Designing an antibody Fv against a TolC family protein

An arginine projects from the middle of a helical surface on the target, a TolC family protein from Gammaproteobacteria. Charged side chains lie to one side of it, and leucines and tyrosines to the other. The binder is an antibody Fv, with its heavy and light chains each numbered sequentially. Every structure and every effect on binding described here comes from computation, not from experiment.

Target sequence: MVMSISVPLGTRRRSAYSVSEVDYELSALKSRREAQMLELNQELFGVYQQLRQAQLEVTSVRERQLPKAEQAMNQSRRGFEEGRFSYLALSQAQKTLFDLREREVESAALYLRLLVEADRLT

Starting Fv: VH: EVQLVESGAEVKKPGSSVKVSCKASGGNFNRYIFSWVRQAPGQGLEWMGGINPLFGTVNYAQKFQGRVTITADRSTSTVYMELSGLRSEDTAVYYCARGPVIGLTTGFELWGRGTLVTVSS VL: QSVLTQPPSASGTPGQRVTISCSGSSSNIGDFYVYWYQQLPGTAPKLLIYRNNNRPSGVPDRFSGSKSGTSASLAISGLRSEDEADYYCATWDIPLDAWVFGGGTKLTVL

The predicted pose of the binder on its target:
């Protein structure tokens, strides 16, 4: 709906229109600054969300999964050496431990890269 | 030089609050989780809680839930612990300690020298 | 009372080997890495052993850690007078959702 369009009238109106023109330009500059800040905030928010996910992954692997996998591997090795478990059982425990250590390294590396990116954006 | 420096010793009355600071120097503040651990005279170590300063996320020991507040100021690389409703059994040395968010160690690998908080009438 | 039980004291003579035990449960030592801290008289604790059996840089190899089931052990070989200190085990505990320390062991070097 395009109604109530202001039209400058007379000398006092023209002065008001000139002031209104300056106010419009200031508002446009503020809007552009706000749009730029929003874009930067969205990008930084994305990096912080990835950082949180990477921290949770590193913590879960390091504090919960690795201790259990190391204990399982040691138990499987002892059982194999004592003739109670097959080589397959030991091999599976070793693979699980290796895969978790790889995940730990990858998650930690991702966290560090994201931390550097967060520093760059701020 | 990498170190943690707590604020000075304090004497407080029962029912009051104390806020202890821990300034971290040397190293990247955002790479660590900071914890507060206290030790009453002649007693053992007791974990109170910790903070990830990057996110401001905290975890408190259940014993202190509701009485302790841990905060961080990344601009000054400082962690704070505020304990309210002080009692005589809160008399202790309060340590700040940190461990990496990433890396091979997840324990408390760096400790401050501690600050004594005495609660007496 | 800690959920991790340590003997309140231990002793030995210079050159001896001493062990300090730390007894827990499946919900702490059984599920998580164990850490050991040394506290020399009048000083802050210092990390001595991490992730069950690893030494930080600067810790002599006469200190060693181990874990079996729900128990952990710190061994000190070649005991020296400067080893006289309090020793604490630590780990995470699921029910408490917290770090827990053992009650501590005062080691005396005779």
């Amino acid at each position: 709906m395009v109604m109530s369009i202001s039209v400058p009238l007379g000398t006092r109106r023209r002065s008001a229109y000139s002031v209104s023109e300056v106010d419009y330009e200031l508002s446009a500059l503020k809007s552009r600054r706000e749009a730029q800040m929003l874009e930067l905030n969205q990008e930084l928010f994305g990096v912080y969300q990835q950082l949180r996910q990477a921290q949770l992954e590193v913590t879960s692997v390091r504090e919960r999964q690795l201790p259990k996998a190391e204990q399982a591997m040691n138990q499987s090795r002892r059982g194999f050496e004592e003739g109670r478990f097959s080589y397959l059982a030991l091999s599976q425990a070793q693979k699980t431990l290796f895969d978790l250590r790889e995940r730990e390294v990858e998650s930690a590396a991702l966290y560090l890269r994201l931390l550097v990116e967060a520093d760059r954006l701020t | 030089e990498v170190q943690l420096v707590e604020s000075g010793a304090e004497v407080k009355k029962p029912g009051s609050s104390v806020k202890v600071s821990c300034k971290a120097s040397g190293g990247n503040f955002n790479r660590y989780i900071f914890s507060w651990v206290r030790q009453a005279p002649g007693q053992g170590l007791e974990w109170m809680g910790g903070i990830n300063p990057l996110f401001g996320t905290v975890n408190y020991a259940q014993k202190f839930q509701g009485r302790v507040t841990i905060t961080a100021d990344r601009s000054t690389s400082t962690v704070y612990m505020e304990l309210s409703g002080l009692r005589s059994e809160d008399t202790a040395v309060y340590y700040c300690a940190r461990g990496p968010v990433i890396g091979l160690t997840t324990g408390f690998e760096l400790w401050g020298r501690g600050t004594l908080v005495t609660v007496s009438s | 009372q800690s959920v991790l039980t340590q003997p309140p004291s231990a002793s030995g003579t210079p050159g001896q080997r001493v062990t300090i035990s730390c007894s827990g449960s499946s919900s702490n030592i059984g599920d998580f890495y164990v850490y050991w801290y040394q506290q020399l008289p009048g000083t802050a604790p210092k990390l001595l052993i991490y992730r069950n059996n690893n030494r930080p840089s600067g810790v002599p190899d006469r200190f060693s850690g181990s874990k079996s089931g729900t128990s952990a052990s710190l061994a000190i070989s070649g005991l020296r007078s400067e080893d006289e200190a309090d020793y604490y085990c630590a780990t995470w505990d699921i029910p408490l959702d917290a770090w827990v320390f053992g009650g501590g062991t005062k080691l005396t070097v005779l």

In the starting model, the heavy chain covers the more hydrophobic side, its CDR-H3 loop meets the central arginine, target Arg62, and the light chain faces the charged side. Each design modifies the current lead, initially this Fv, and is compared with it.

1. The first design puts aspartate in place of heavy Asn52, a CDR-H2 residue that only grazes target Gln55. Predicted affinity is lower, and the change is dropped. No reliable pose emerges, so the contacts offer no explanation for the loss.

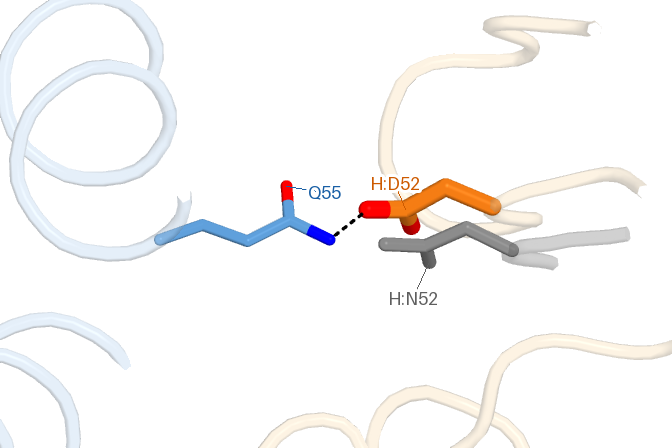
Aspartate in place of heavy Asn52 near target Gln55, with the old side chain gray, the new one orange and target residues blue. Here and below, any dashes link polar atoms that lie close in one sampled model; only those that persist from model to model count as bonds in the text.

2. Tyrosine goes in place of heavy Gly103, whose backbone in CDR-H3 hydrogen-bonds to target Arg62. The result is a far poorer predicted binder, with no dependable pose. Glycine takes little room and allows unusual backbone angles, and the loop may need either property to approach the arginine.

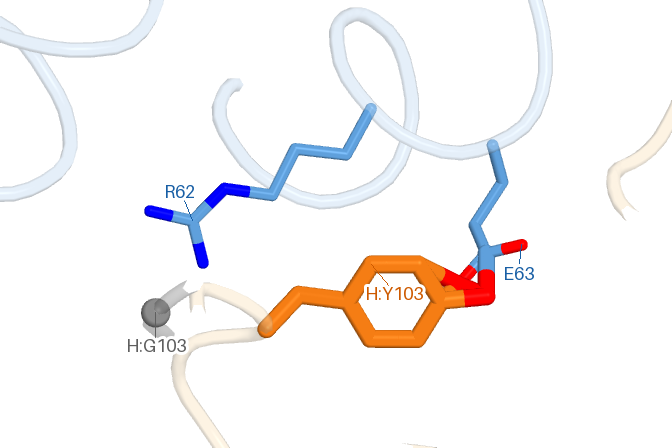
Tyrosine in place of heavy Gly103, with target Arg62 and Glu63.

3. This design has aspartate in place of light Ile94, a CDR-L3 residue with no consistent target contact. Predicted affinity is much higher, and the design becomes the current lead. Asp94 forms a salt bridge with target Arg64, while heavy Val101 loses a backbone hydrogen bond to target Arg62. The gain probably comes from turning an idle hydrophobic position into a charge partner.

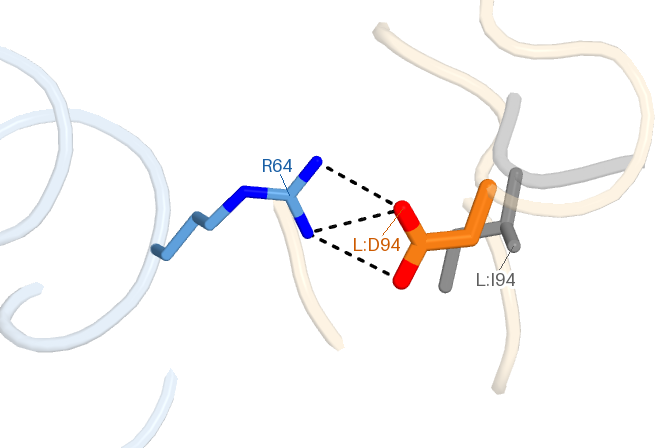
Aspartate in place of light Ile94, with target Arg64.

4. Two changes come together: aspartate in place of heavy Gly103, the backbone partner of target Arg62, and tyrosine in place of light Asp31, which lies against target Lys68 from CDR-L1. The pair is predicted to destabilize the complex greatly, and the pose is uncertain. Either could be responsible, though a second loss on replacing Gly103 fits a need for glycine there.

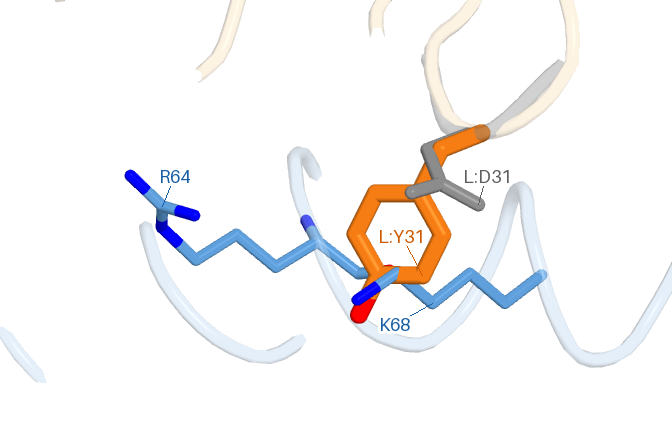
Tyrosine in place of light Asp31, overlaid on the earlier pose with target Arg64 and Lys68.

5. Glutamate goes in place of heavy Phe55, which rests on target Leu51 and Arg52 from CDR-H2, and aspartate in place of light Gly30, which brushes target Gln71. Predicted affinity is far lower, and the model cannot place the Fv with confidence. Losing the ring's nonpolar surface is a plausible cause, but the light-chain change may contribute.

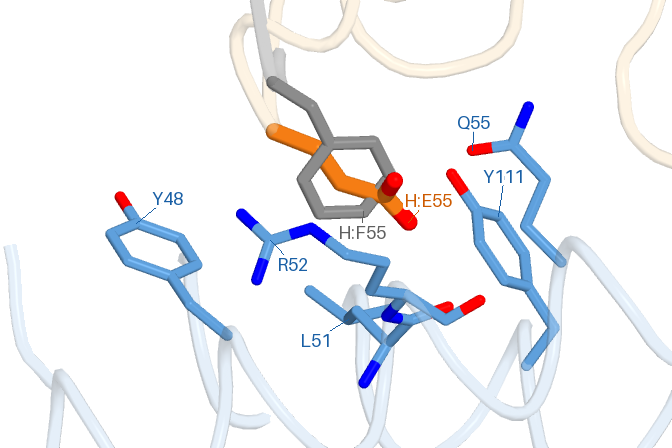
Glutamate in place of heavy Phe55, with target Tyr48, Leu51, Arg52, Gln55 and Tyr111.

6. Here isoleucine stands in place of light Tyr33, and tyrosine in place of light Asp94. In the current lead, Tyr33 of CDR-L1 covers target Leu66, Pro67 and Glu70 and hydrogen-bonds to the glutamate, while Asp94 pairs with target Arg64. This is a much poorer predicted binder, without a reliable pose. Neither new side chain can reproduce the old polar interaction, so both may share in the loss.

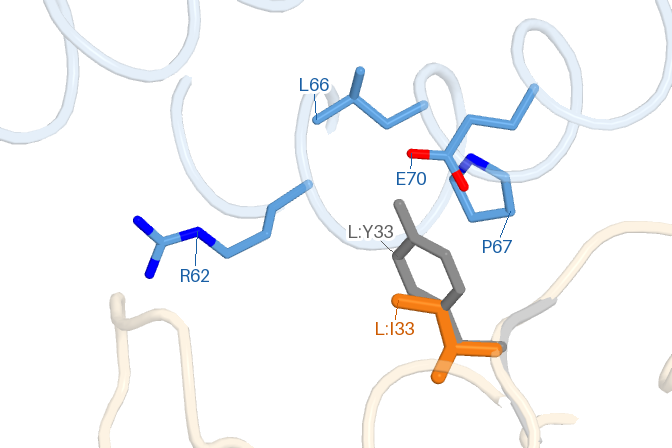
Isoleucine in place of light Tyr33, overlaid on the earlier pose with target Arg62, Leu66, Pro67 and Glu70.

7. Tyrosine is put in place of light Arg51, a CDR-L2 residue that forms a salt bridge with target Glu104 but lies near the like charge of target Arg62. Predicted affinity is much lower. The new ring settles against Arg62, and the salt bridge is gone. Pairing with the glutamate appears to be worth more than relief from the repulsion.

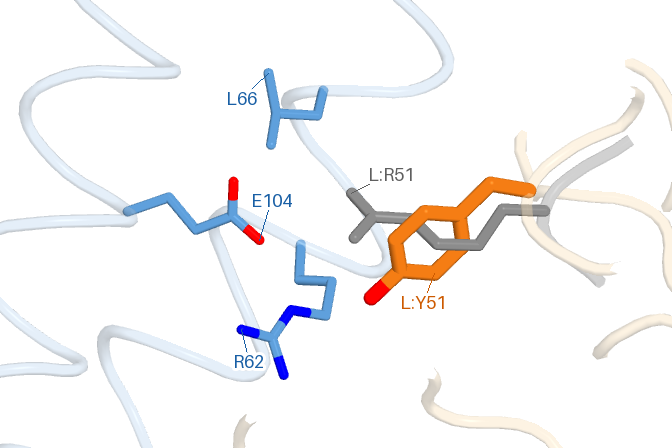
Tyrosine in place of light Arg51, with target Arg62, Leu66 and Glu104.

8. This design carries aspartate in place of heavy Leu54, which contacts target Tyr48 from CDR-H2, and glutamate in place of light Tyr33, which spans target Leu66, Pro67 and Glu70. Together they are predicted to destabilize the complex severely, and no pose is trustworthy. Both trade nonpolar surface for charge, and Glu33 might also repel target Glu70.

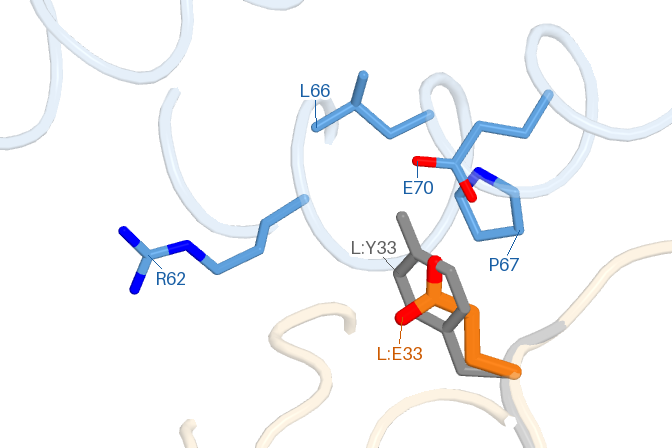
Glutamate in place of light Tyr33, overlaid on the earlier pose with target Arg62, Leu66, Pro67 and Glu70.

9. Tryptophan goes in place of heavy Thr57, a CDR-H2 residue in marginal contact with target Arg52. The design is a far poorer predicted binder. Yet the indole lies against target Arg52 and Gln55, and heavy Asn52 gains a hydrogen bond to Gln55. These contacts do not account for the loss, a reminder that added contact need not raise predicted affinity.

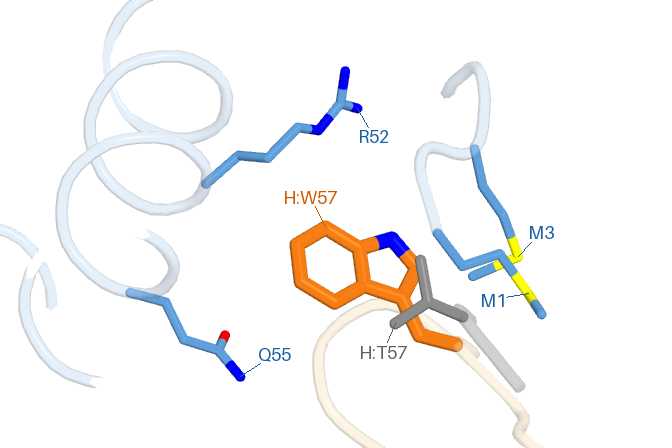
Tryptophan in place of heavy Thr57, with target Met1, Met3, Arg52 and Gln55.

10. The light chain receives glutamine in place of Gly30, at the fringe of target Gln71, and tryptophan in place of Arg51, the partner of target Glu104. Predicted affinity is far lower, and the pose is unresolved. As in design 7, an aromatic ring cannot supply the salt bridge, although the glutamine's share is unknown.

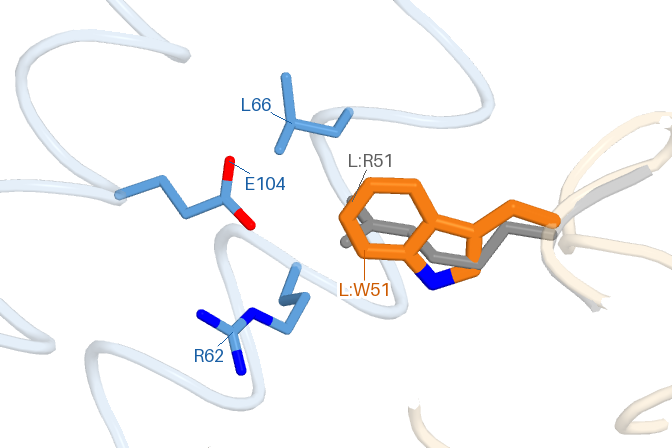
Tryptophan in place of light Arg51, overlaid on the earlier pose with target Arg62, Leu66 and Glu104.

11. Aspartate in place of heavy Asn52, which skims target Gln55, is now combined with arginine in place of heavy Gly99, a CDR-H3 residue with no stable contact. The pair is predicted to stabilize the complex, and this becomes the current lead. Asp52 hydrogen-bonds to target Gln55, Arg99 forms a salt bridge with target Glu63, and heavy Leu54 gains contact with target Leu51. Design 1 makes the arginine the likelier source of the gain, but it had a different background, and arginine is never tested alone.

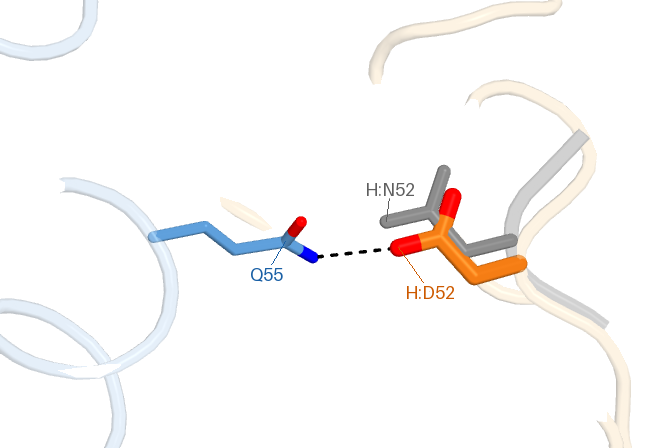
Aspartate in place of heavy Asn52, with target Gln55.

12. Serine goes in place of heavy Asp52, hydrogen-bonded to target Gln55, and tyrosine in place of heavy Ile102, which sits among target Val58, Ala108 and Tyr111. The outcome is a poorer predicted binder. Serine keeps the hydrogen bond, and tyrosine keeps the old neighbors while reaching target Arg62. However, light Arg51 loses its salt bridge and light Tyr33 loses target Leu66, so the larger ring may be displacing the light chain.

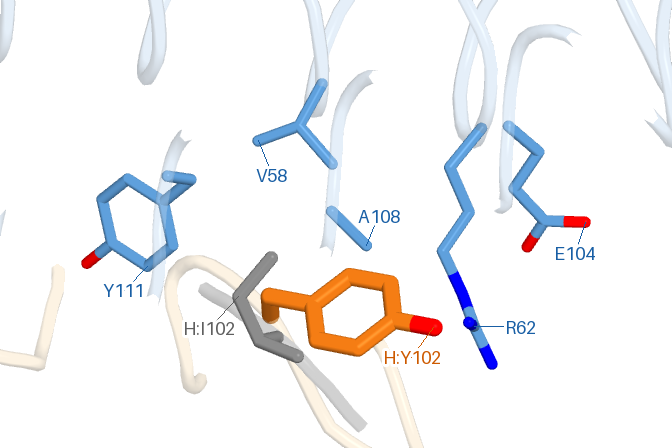
Tyrosine in place of heavy Ile102, with target Val58, Arg62, Glu104, Ala108 and Tyr111.

13. This design has lysine in place of heavy Phe55, which covers target Leu51, Arg52 and Gln55, and asparagine in place of light Asp31, which adjoins target Lys68. Predicted affinity is much lower. The Fv adopts a different pose, where Lys55 forms a salt bridge with target Glu57, hydrogen-bonds to target Ser60 and touches target Gln65, and Asn31 meets target Phe45. The shift suggests that one or both old residues help hold the original pose.

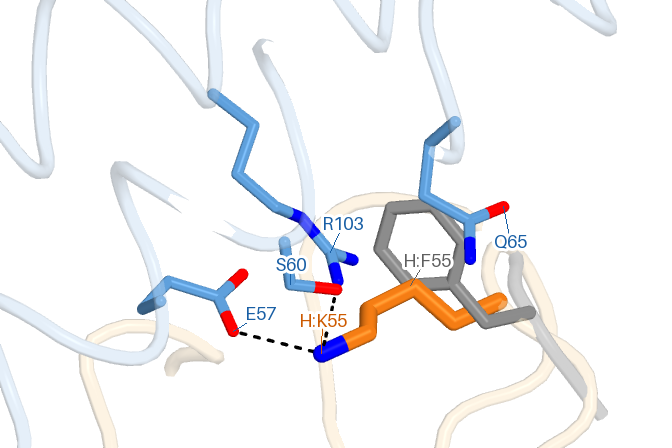
Lysine in place of heavy Phe55, with the old binder overlaid on the new pose beside target Glu57, Ser60, Gln65 and Arg103.

14. The heavy chain takes lysine in place of Arg31, which leans on target Leu115 from CDR-H1, and methionine in place of Leu54, which touches target Leu51. Predicted affinity is essentially unchanged, and the current lead stays. Both contacts survive, and methionine also reaches target Tyr48. Similar side chains seem able to do the same work here.

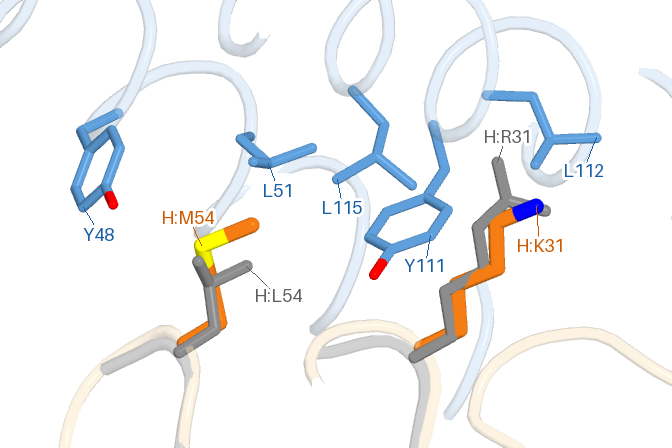
Methionine in place of heavy Leu54 and lysine in place of heavy Arg31, with target Tyr48, Leu51, Tyr111, Leu112 and Leu115.

15. Valine goes in place of heavy Ile102, among target Val58, Ala108 and Tyr111, and tryptophan in place of light Tyr33, across target Leu66, Pro67 and Glu70. The design is a better predicted binder and becomes the current lead. Valine retains those neighbors, adds target Leu112 and hydrogen-bonds through its backbone to target Arg62. Tryptophan covers the same patch as tyrosine but hydrogen-bonds to the Arg62 backbone instead of Glu70. A closer fit around the arginine may explain the gain, though neither change is isolated.

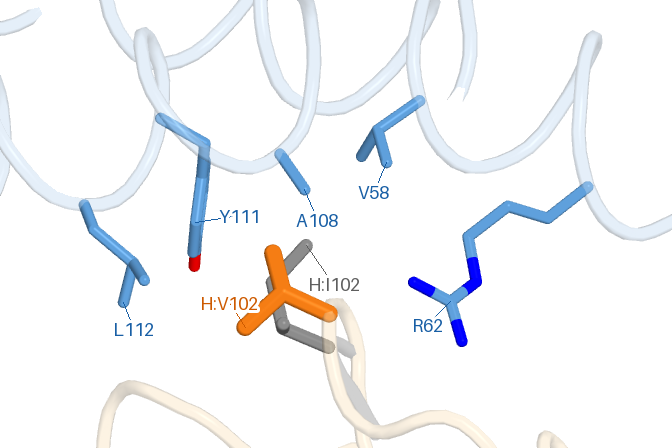
Valine in place of heavy Ile102, with target Val58, Arg62, Ala108, Tyr111 and Leu112.

16. Serine is put in place of heavy Phe55, the ring over target Leu51, Arg52 and Gln55. This change is predicted to destabilize the complex. Serine reaches only Arg52. Heavy Asp52 and Val101 move against target Gln55 and heavy Arg74 meets target Tyr48, but heavy Arg31 loses target Leu112 and heavy Val102 loses target Val58. Together with designs 5 and 13, this suggests that the position needs a large nonpolar side chain.

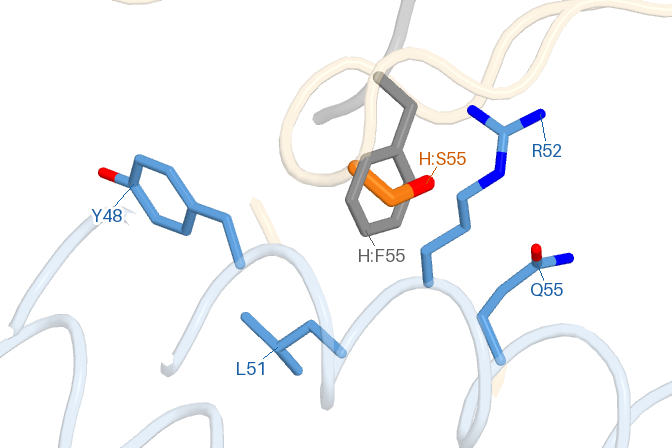
Serine in place of heavy Phe55, with target Tyr48, Leu51, Arg52 and Gln55.

17. Serine stands in place of heavy Asn30, which makes a backbone hydrogen bond with target Tyr111, and aspartate in place of light Trp33, which bonds to target Arg62 and covers target Leu66, Pro67 and Glu70. Predicted affinity is lower. Serine scarcely reaches Tyr111, while aspartate retains only Pro67 and sits near the like charge of Glu70. Heavy Val101 gains target Gln55, and heavy Arg31 loses target Leu112. Lost ring contacts and repulsion are likely causes, though the serine may contribute.

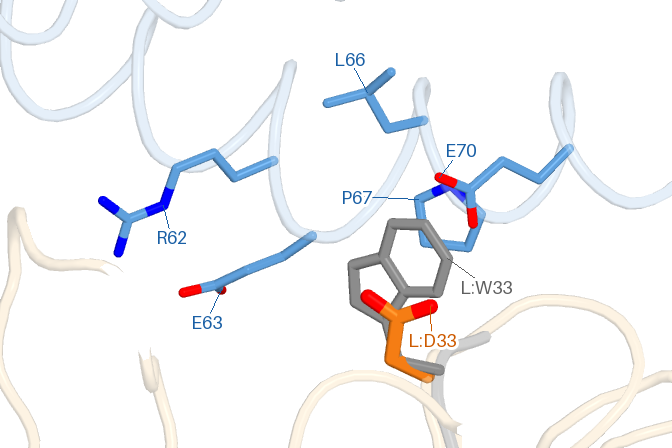
Aspartate in place of light Trp33, with target Arg62, Glu63, Leu66, Pro67 and Glu70.

Design 15 is the best overall, a far better predicted binder than the starting Fv, with a confidently modelled interface. It carries heavy Asp52, Arg99 and Val102, and light Trp33 and Asp94.

Final Fv: VH: EVQLVESGAEVKKPGSSVKVSCKASGGNFNRYIFSWVRQAPGQGLEWMGGIDPLFGTVNYAQKFQGRVTITADRSTSTVYMELSGLRSEDTAVYYCARRPVVGLTTGFELWGRGTLVTVSS VL: QSVLTQPPSASGTPGQRVTISCSGSSSNIGDFWVYWYQQLPGTAPKLLIYRNNNRPSGVPDRFSGSKSGTSASLAISGLRSEDEADYYCATWDDPLDAWVFGGGTKLTVL

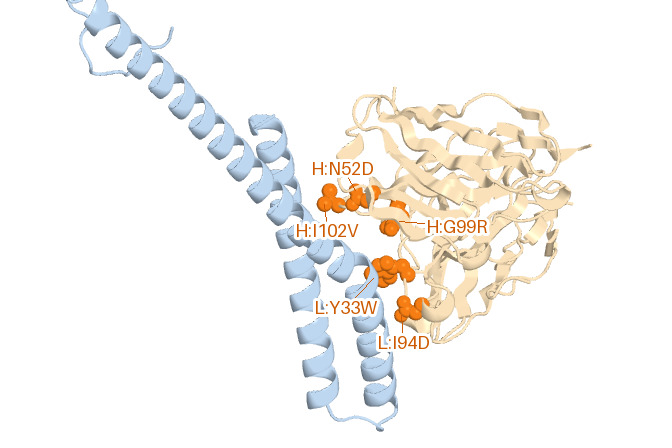
The final complex, with the target pale blue, the binder pale orange and side chains that differ from the start as orange spheres.

The predictions favor a binder built around target Arg62, with the backbone of heavy residues 102 to 104 hydrogen-bonding to it and glycine kept at heavy 103. Nearby charges are best met by their opposites: light Asp94 for target Arg64, light Arg51 for target Glu104 and, less certainly, heavy Arg99 for target Glu63.

The nonpolar patches appear to want side chains of matching size. These are a compact branched residue at heavy 102 among target Val58, Ala108, Tyr111 and Leu112, phenylalanine at heavy 55 over target Leu51 and Arg52, and a hydrogen-bonding aromatic at light 33 over target Leu66 and Pro67. Heavy 31 and 54 accept conservative changes. The predictions argue against aromatics at light 51 or heavy 103, tryptophan at heavy 57, and small polar or charged residues at heavy 55. On the evidence of paired changes only, they also disfavor acids at light 33 and tyrosine at heavy 102.